Client: The target is an exonuclease domain-containing protein from Oceanospirillales, possibly just one domain of it.

Target sequence: MSDFWILDIEASGLSPVSYPIEIGLVNAEQEYQTLILPEESWVHWCLKAHELHGLSRQDLFDKGRPADEVAKELNRLLASATVYSDHEDWDSFWISRLFEAVSIEQKFHVAGLNTLLGGNKTSTFVTCFDELSQASSHRAHRALNDARIIHRAAILALNSDE

Starting minibinder sequence: MSLYEKLQEEWKAFLKELYKKVKEEKGEEEDEDVDESIYDLVRKATNPRYEGFLSPELREILLEGMKEFFKEVEEIEKKEKQ

In silico complex, binder last:
Amino acid sequence: MSDFWILDIEASGLSPVSYPIEIGLVNAEQEYQTLILPEESWVHWCLKAHELHGLSRQDLFDKGRPADEVAKELNRLLASATVYSDHEDWDSFWISRLFEAVSIEQKFHVAGLNTLLGGNKTSTFVTCFDELSQASSHRAHRALNDARIIHRAAILALNSDE
Amino acid sequence: MSLYEKLQEEWKAFLKELYKKVKEEKGEEEDEDVDESIYDLVRKATNPRYEGFLSPELREILLEGMKEFFKEVEEIEKKEKQ
């Protein structure tokens, strides 16, 4: 089984006007995490999303990195790879918002995790994800921690006897 | 009202209509916190972990709507950069 990247993103909310605020990436050898300093027009903020990820807009201004630096780093890290997401409709959109905001070409591709697992392994993935999530007690860097759990659950599902 | 604010209002209206259809399909009454229920609906409907949360017809309506709204945001942002 070859290795693969898992992408997870926290955002200002679940809306067309939302934007990415935290990126997490995991494969078997590497991890990447960053907060993103909001671009000037990125003003949306959903309180329900805040309750889930625990980040404030002030956290982004205090600790976030410039969006153009993040975009360049993602292209450098991922090159032309395919990365997998369990929310690819939203994650593809939020990645597009990042790259479009800074006018940088996105070189990698975001695909749905289901295209890696196939239909047969989705229930096993969900079971593994739920068990690993219950064992986790850390909430810092939620995008990275979720990506870690998703990556491990995907490995377990792919290795399972379906 | 900015183009983004108008789009956000249209998105909320779209989700409210979808929520009503979900309640009709399930024969359920509206929840006390409708806004939380709508947020949870979108979250679950777009996550493979909750396969079957929406009927295939309603899920398709949601995904097509998302695609249309995403395109509108991209068009607004491209025009503002010209």

Consultant: Every structure and every effect on binding here is a computed prediction rather than a measurement.

Client: Does isoleucine in place of the binder's Phe70 improve affinity?

Consultant: No, predicted affinity is about equal, so the starting design remains the parent sequence. In helix 3, Phe70 rests against the target's Pro16, Trp90 and Phe93. Isoleucine loses Trp90 but keeps the others, apparently covering enough of this nonpolar patch.

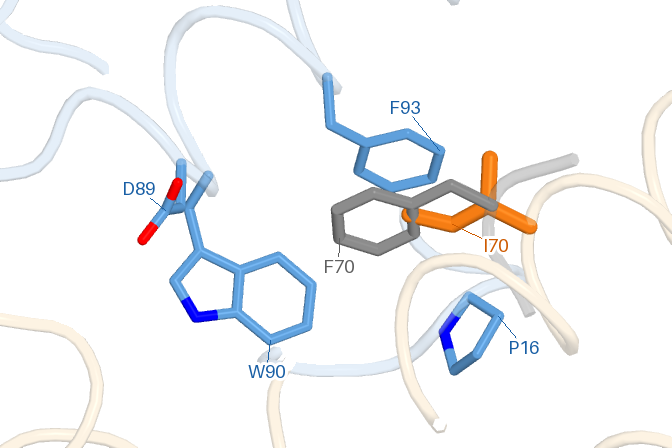
Isoleucine (orange) in place of Phe70 (gray), with target Pro16, Asp89, Trp90 and Phe93 (blue). Dashes in these pictures mark polar contacts in a single prediction; a bond that most other predictions lack is treated as absent in the text.

Client: With lysine in place of Tyr39, does the binder hold on differently?

Consultant: Yes, its predicted hold is far weaker. This helix 2 tyrosine lies against target Leu14, Cys46, Lys48 and Leu52, whereas the variant has no reliable placement. A positive charge probably suits neither those leucines nor Lys48.

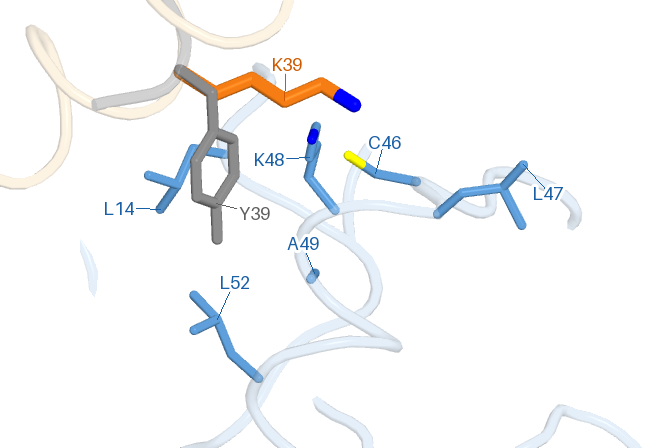
Lysine in place of Tyr39, overlaid on the parent's pose, with target Leu14, Cys46, Lys48 and Leu52.

Client: Would tyrosine in place of the binder's Thr46 be an upgrade?

Consultant: No, a large predicted downgrade. From helix 2, threonine sits against target Trp90 and hydrogen-bonds to it. Tyrosine only grazes target Asp86, His87 and Trp90, and the bond disappears. Its ring may be too bulky to settle there.

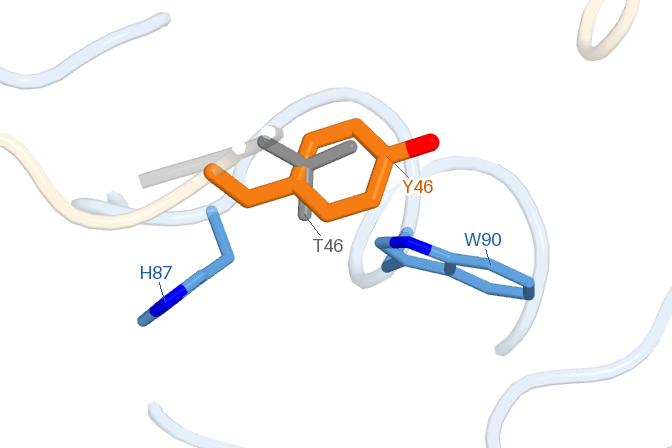
Tyrosine in place of Thr46, with target His87 and Trp90.

Client: Does a binder with alanine in place of Trp11 outperform the parent sequence?

Consultant: No, it is predicted to underperform badly. Trp11, in helix 1, hydrogen-bonds to the target's Leu14 backbone and nestles against Ser15, Pro16 and Trp90. A methyl group can supply neither that bond nor that surface, which may explain why no convincing complex emerges.

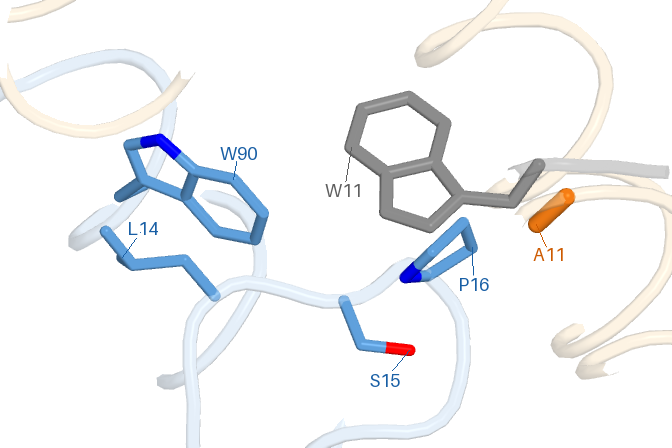
Alanine in place of Trp11, with target Leu14, Ser15, Pro16 and Trp90.

Client: Explain what tyrosine in place of the binder's Arg43 does.

Consultant: It enhances predicted binding, and the swap joins the parent sequence. Arginine in helix 2 touches target Leu14; tyrosine keeps that contact and adds His87. A fairly rigid ring plausibly fits against histidine better than a flexible, charged chain. Elsewhere, binder Tyr39 gains target Ala49, and binder Val73 gains target Arg97.

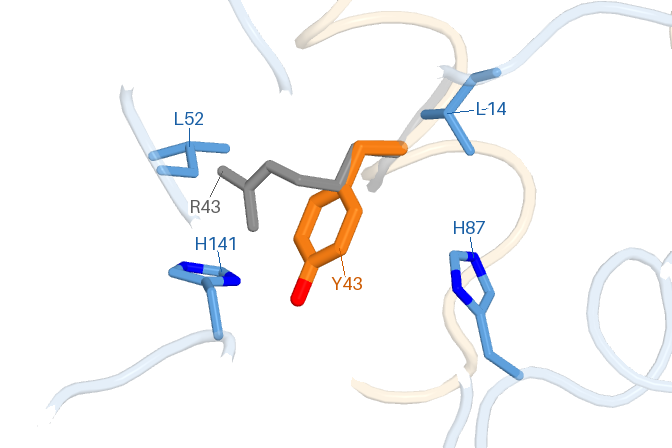
Tyrosine in place of Arg43, with target Leu14, Leu52, His87 and His141.

Client: Does leucine in place of Val73 give the binder better affinity?

Consultant: No, predicted affinity is far poorer. Valine in helix 3 fits against target Pro16, Phe93 and Arg97, while the leucine variant cannot be placed with confidence. Both are hydrophobic, so size or shape is the likely problem.

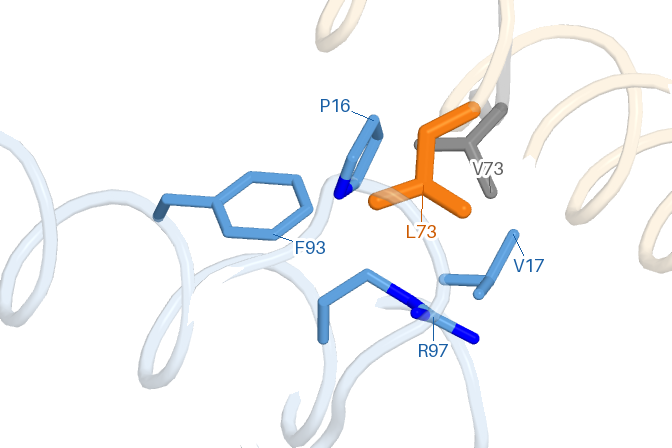
Leucine in place of Val73, overlaid on the parent's pose, with target Pro16, Val17, Phe93 and Arg97.

Client: Does lysine in place of Glu24 change the binder's hold?

Consultant: Not really; the modelled hold is much as before. Neither residue at this helix 1 position makes lasting contact with the target, which probably explains why reversing the charge matters so little.

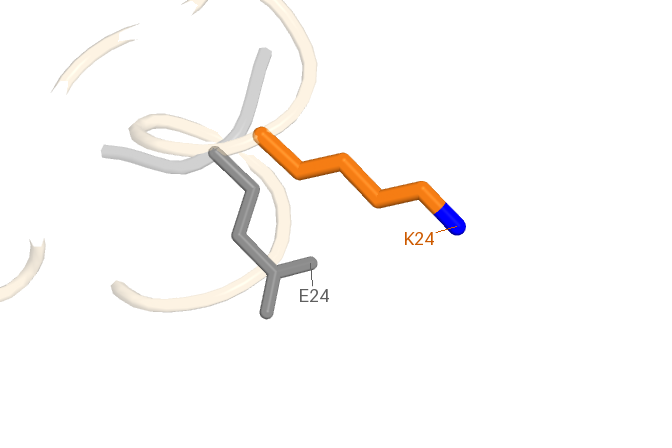
Lysine in place of Glu24, with no target residue near enough to draw.

Client: Suppose the binder has tyrosine in place of Met66. Is that an upgrade?

Consultant: No, a steep predicted downgrade. Methionine in helix 3 leans on target Trp90. Tyrosine keeps that contact and adds Asp89, hydrogen-bonding to its backbone. However, binder Tyr4 loses target Ser41, binder Val73 loses target Phe93, and binder Arg49 loses its salt bridge to target Asp130. Accommodating the ring may disturb the wider fit.

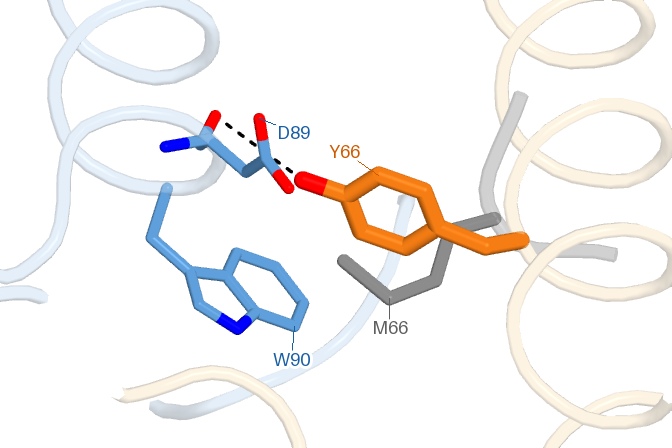
Tyrosine in place of Met66, with target Asp89 and Trp90.

Client: Is it fair to say that leucine in place of the binder's Trp11 beats the parent sequence?

Consultant: No, it is predicted to fall far short, with no dependable bound arrangement. Leucine is hydrophobic but lacks the broad ring and the NH that bonds to the target's Leu14 backbone. Together with the alanine round, this suggests that greasiness alone cannot replace tryptophan.

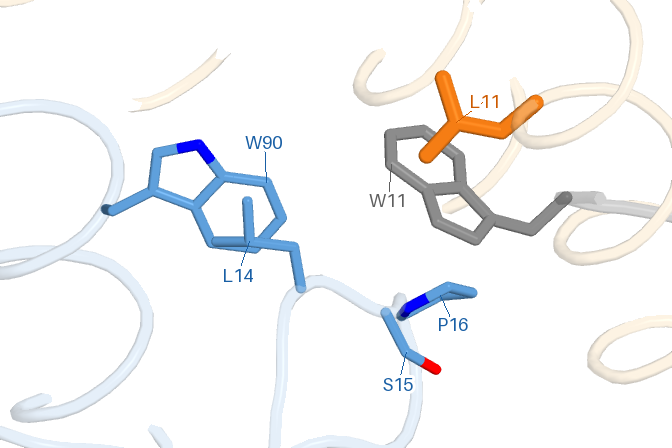
Leucine in place of Trp11, with target Leu14, Ser15, Pro16 and Trp90.

Client: What does aspartate in place of the binder's Phe70 do?

Consultant: It severely impairs predicted binding and leaves the binder's position uncertain. Phenylalanine covers target Pro16, Trp90 and Phe93, where burying a charge should be costly. Since isoleucine is tolerated, nonpolar character seems more important than aromaticity.

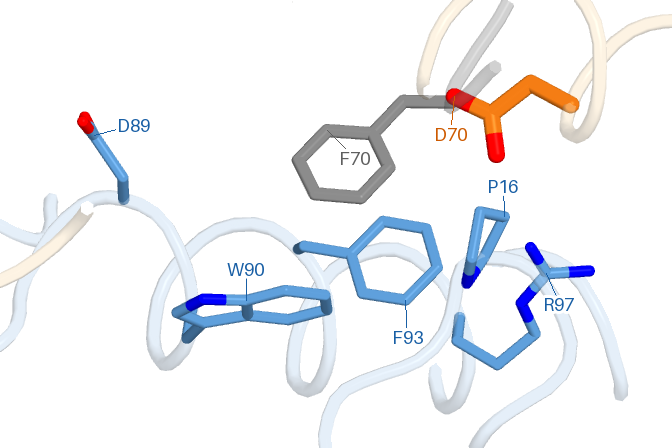
Aspartate in place of Phe70, with target Pro16, Asp89, Trp90, Phe93 and Arg97.

Client: What happens with methionine in place of the binder's Tyr39?

Consultant: Binding is expected to stay put, and the parent sequence keeps tyrosine. Methionine retains target Lys48 and Ala49 but gives up Leu14, Cys46 and Leu52. A new salt bridge from binder Asp33 to target Lys48 may compensate. Given the lysine result, a sizeable uncharged side chain seems to suffice.

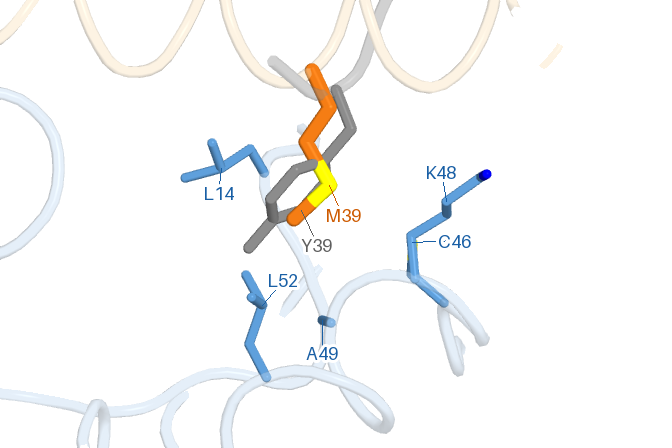
Methionine in place of Tyr39, with target Leu14, Cys46, Lys48, Ala49 and Leu52.

Client: Does phenylalanine in place of the binder's Leu7 raise affinity?

Consultant: No, computed affinity is much poorer. This helix 1 position trades target Val17 for Pro16. Although binder Phe69 and Phe70 gain contacts, binder Tyr4 leaves target Val17 and Ser41, and binder Glu36 loses its salt bridge to target Lys48. The larger ring may push helix 1 out of position.

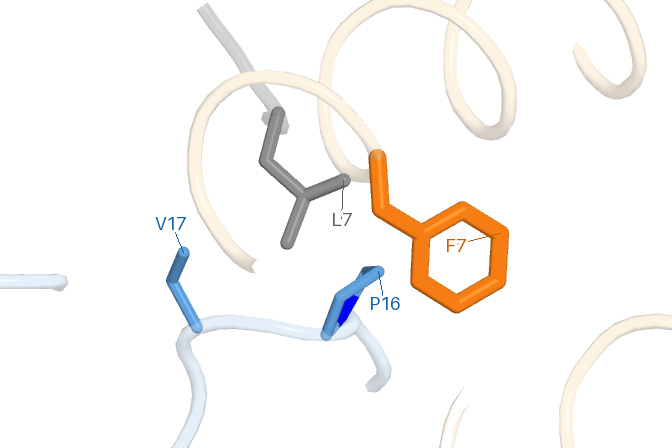
Phenylalanine in place of Leu7, with target Pro16 and Val17.

Client: With aspartate in place of Gln8, does the binder grip any differently?

Consultant: Yes, it is predicted to hold on better, and the swap is carried forward. Both residues, in helix 1, hydrogen-bond to target Ser15 and touch Val17. Binder Tyr43 gains a backbone hydrogen bond with target His87 but loses Leu14, while binder Arg49 gains target Phe125 and loses Asp130. These trades don't clearly explain the gain, though a carboxylate may accept the serine's hydrogen bond more strongly.

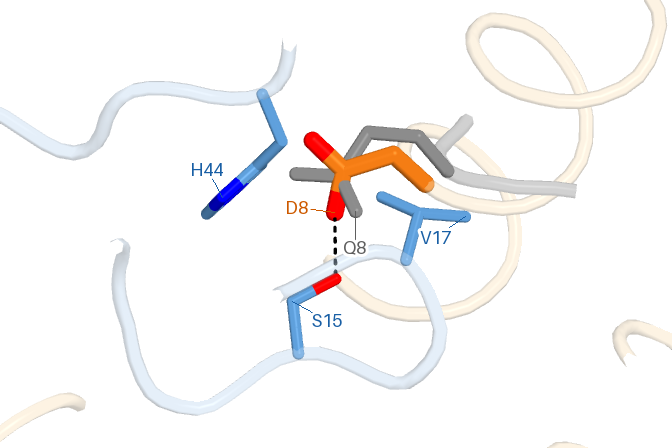
Aspartate in place of Gln8, with target Ser15, Val17 and His44.

Client: Would alanine in place of the binder's Phe69 be an upgrade?

Consultant: No, the prediction is more of a wash, so phenylalanine stays. Alanine still reaches target Pro16 from helix 3, suggesting that the ring adds little to this contact.

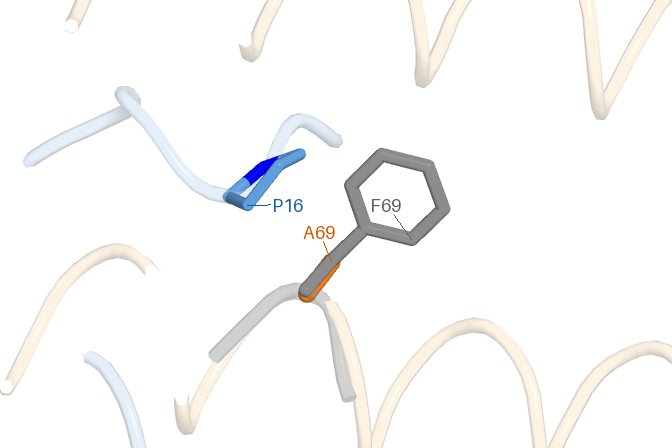
Alanine in place of Phe69, with target Pro16.

Client: Now that the binder carries Asp8, does leucine in place of Val73 outperform the parent sequence?

Consultant: No, it again does far worse in the prediction. Valine touches target Pro16, Val17, Phe93 and Arg97; leucine keeps only Pro16 and Phe93. The binder shifts, making some new contacts, but its Tyr4 and Leu7 come away from target Val17. The space seems too tight for the longer side chain.

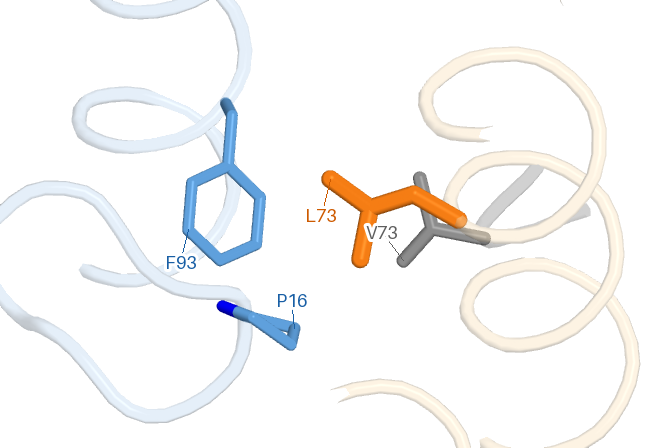
Leucine in place of Val73, with the parent overlaid on the new pose beside target Pro16 and Phe93.

Client: Explain the effect of leucine in place of the binder's Pro48.

Consultant: It enhances modelled binding and enters the parent sequence. This loop proline only brushes target Asp86. Leucine forms a backbone-to-backbone hydrogen bond with Asp86 and settles against it and target Leu113, Asn114, Thr122 and Phe125, although binder Tyr43 loses its backbone bond with target His87. Unlike proline, leucine offers a backbone NH and a projecting hydrophobic side chain, and either could help.

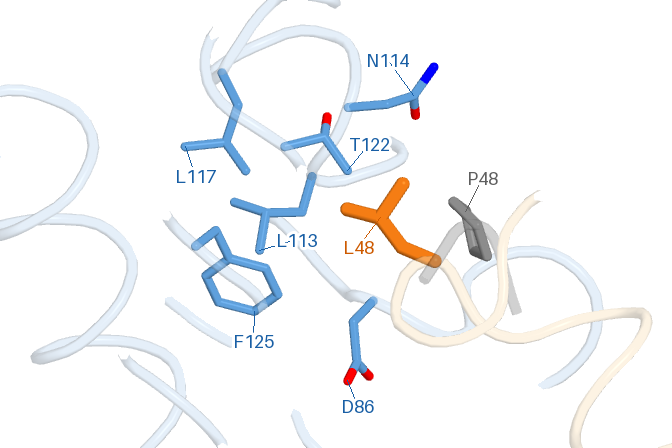
Leucine in place of Pro48, with target Asp86, Leu113, Asn114, Leu117, Thr122 and Phe125.

Client: What happens with asparagine in place of the binder's Asp33?

Consultant: Predicted binding stays about level, and the swap is not kept. Neither version of this loop residue engages the target consistently, so its charge appears dispensable here.

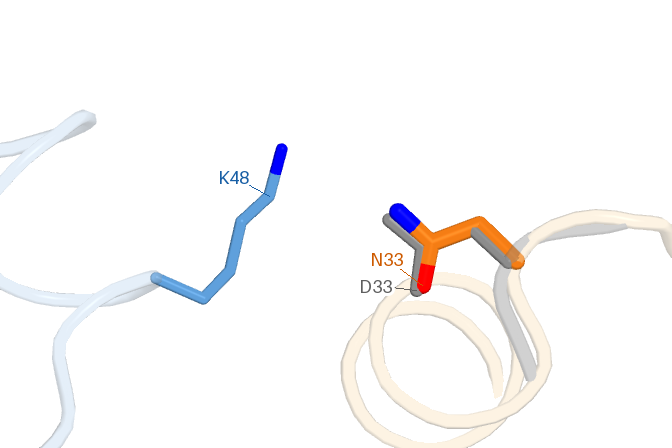
Asparagine in place of Asp33, with target Lys48.

Client: Which design comes out best overall?

Consultant: The one combining Asp8, Tyr43 and Leu48. It is predicted to bind far better than the start, with a confidently modelled interface.

Final sequence: MSLYEKLDEEWKAFLKELYKKVKEEKGEEEDEDVDESIYDLVYKATNLRYEGFLSPELREILLEGMKEFFKEVEEIEKKEKQ

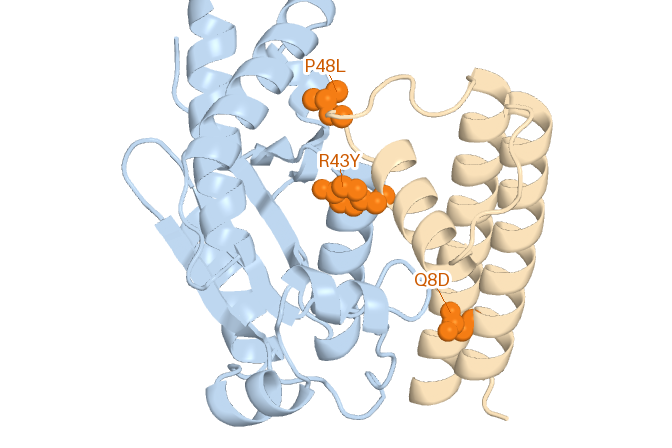
The final complex, with the target pale blue, the binder pale orange, and its changed side chains, Asp8, Tyr43 and Leu48, as orange spheres.

Client: So what does this target want from a binder?

Consultant: The predictions favor closely fitted nonpolar cover over the target's Leu14, Pro16, Val17, Trp90 and Phe93. On the binder, that means tryptophan at 11, tyrosine or methionine at 39, phenylalanine or isoleucine at 70, and compact valine at 73. Around this core, they favor Asp8 bonding to target Ser15, Tyr43 against target His87, and Leu48 reaching target Asp86 and the patch around Phe125.

They argue against lysine at binder position 39, aspartate at 70, smaller replacements for Trp11, and extra bulk at Leu7, Thr46, Met66 or Val73. The swaps at binder positions 24, 33 and 69 make little predicted difference.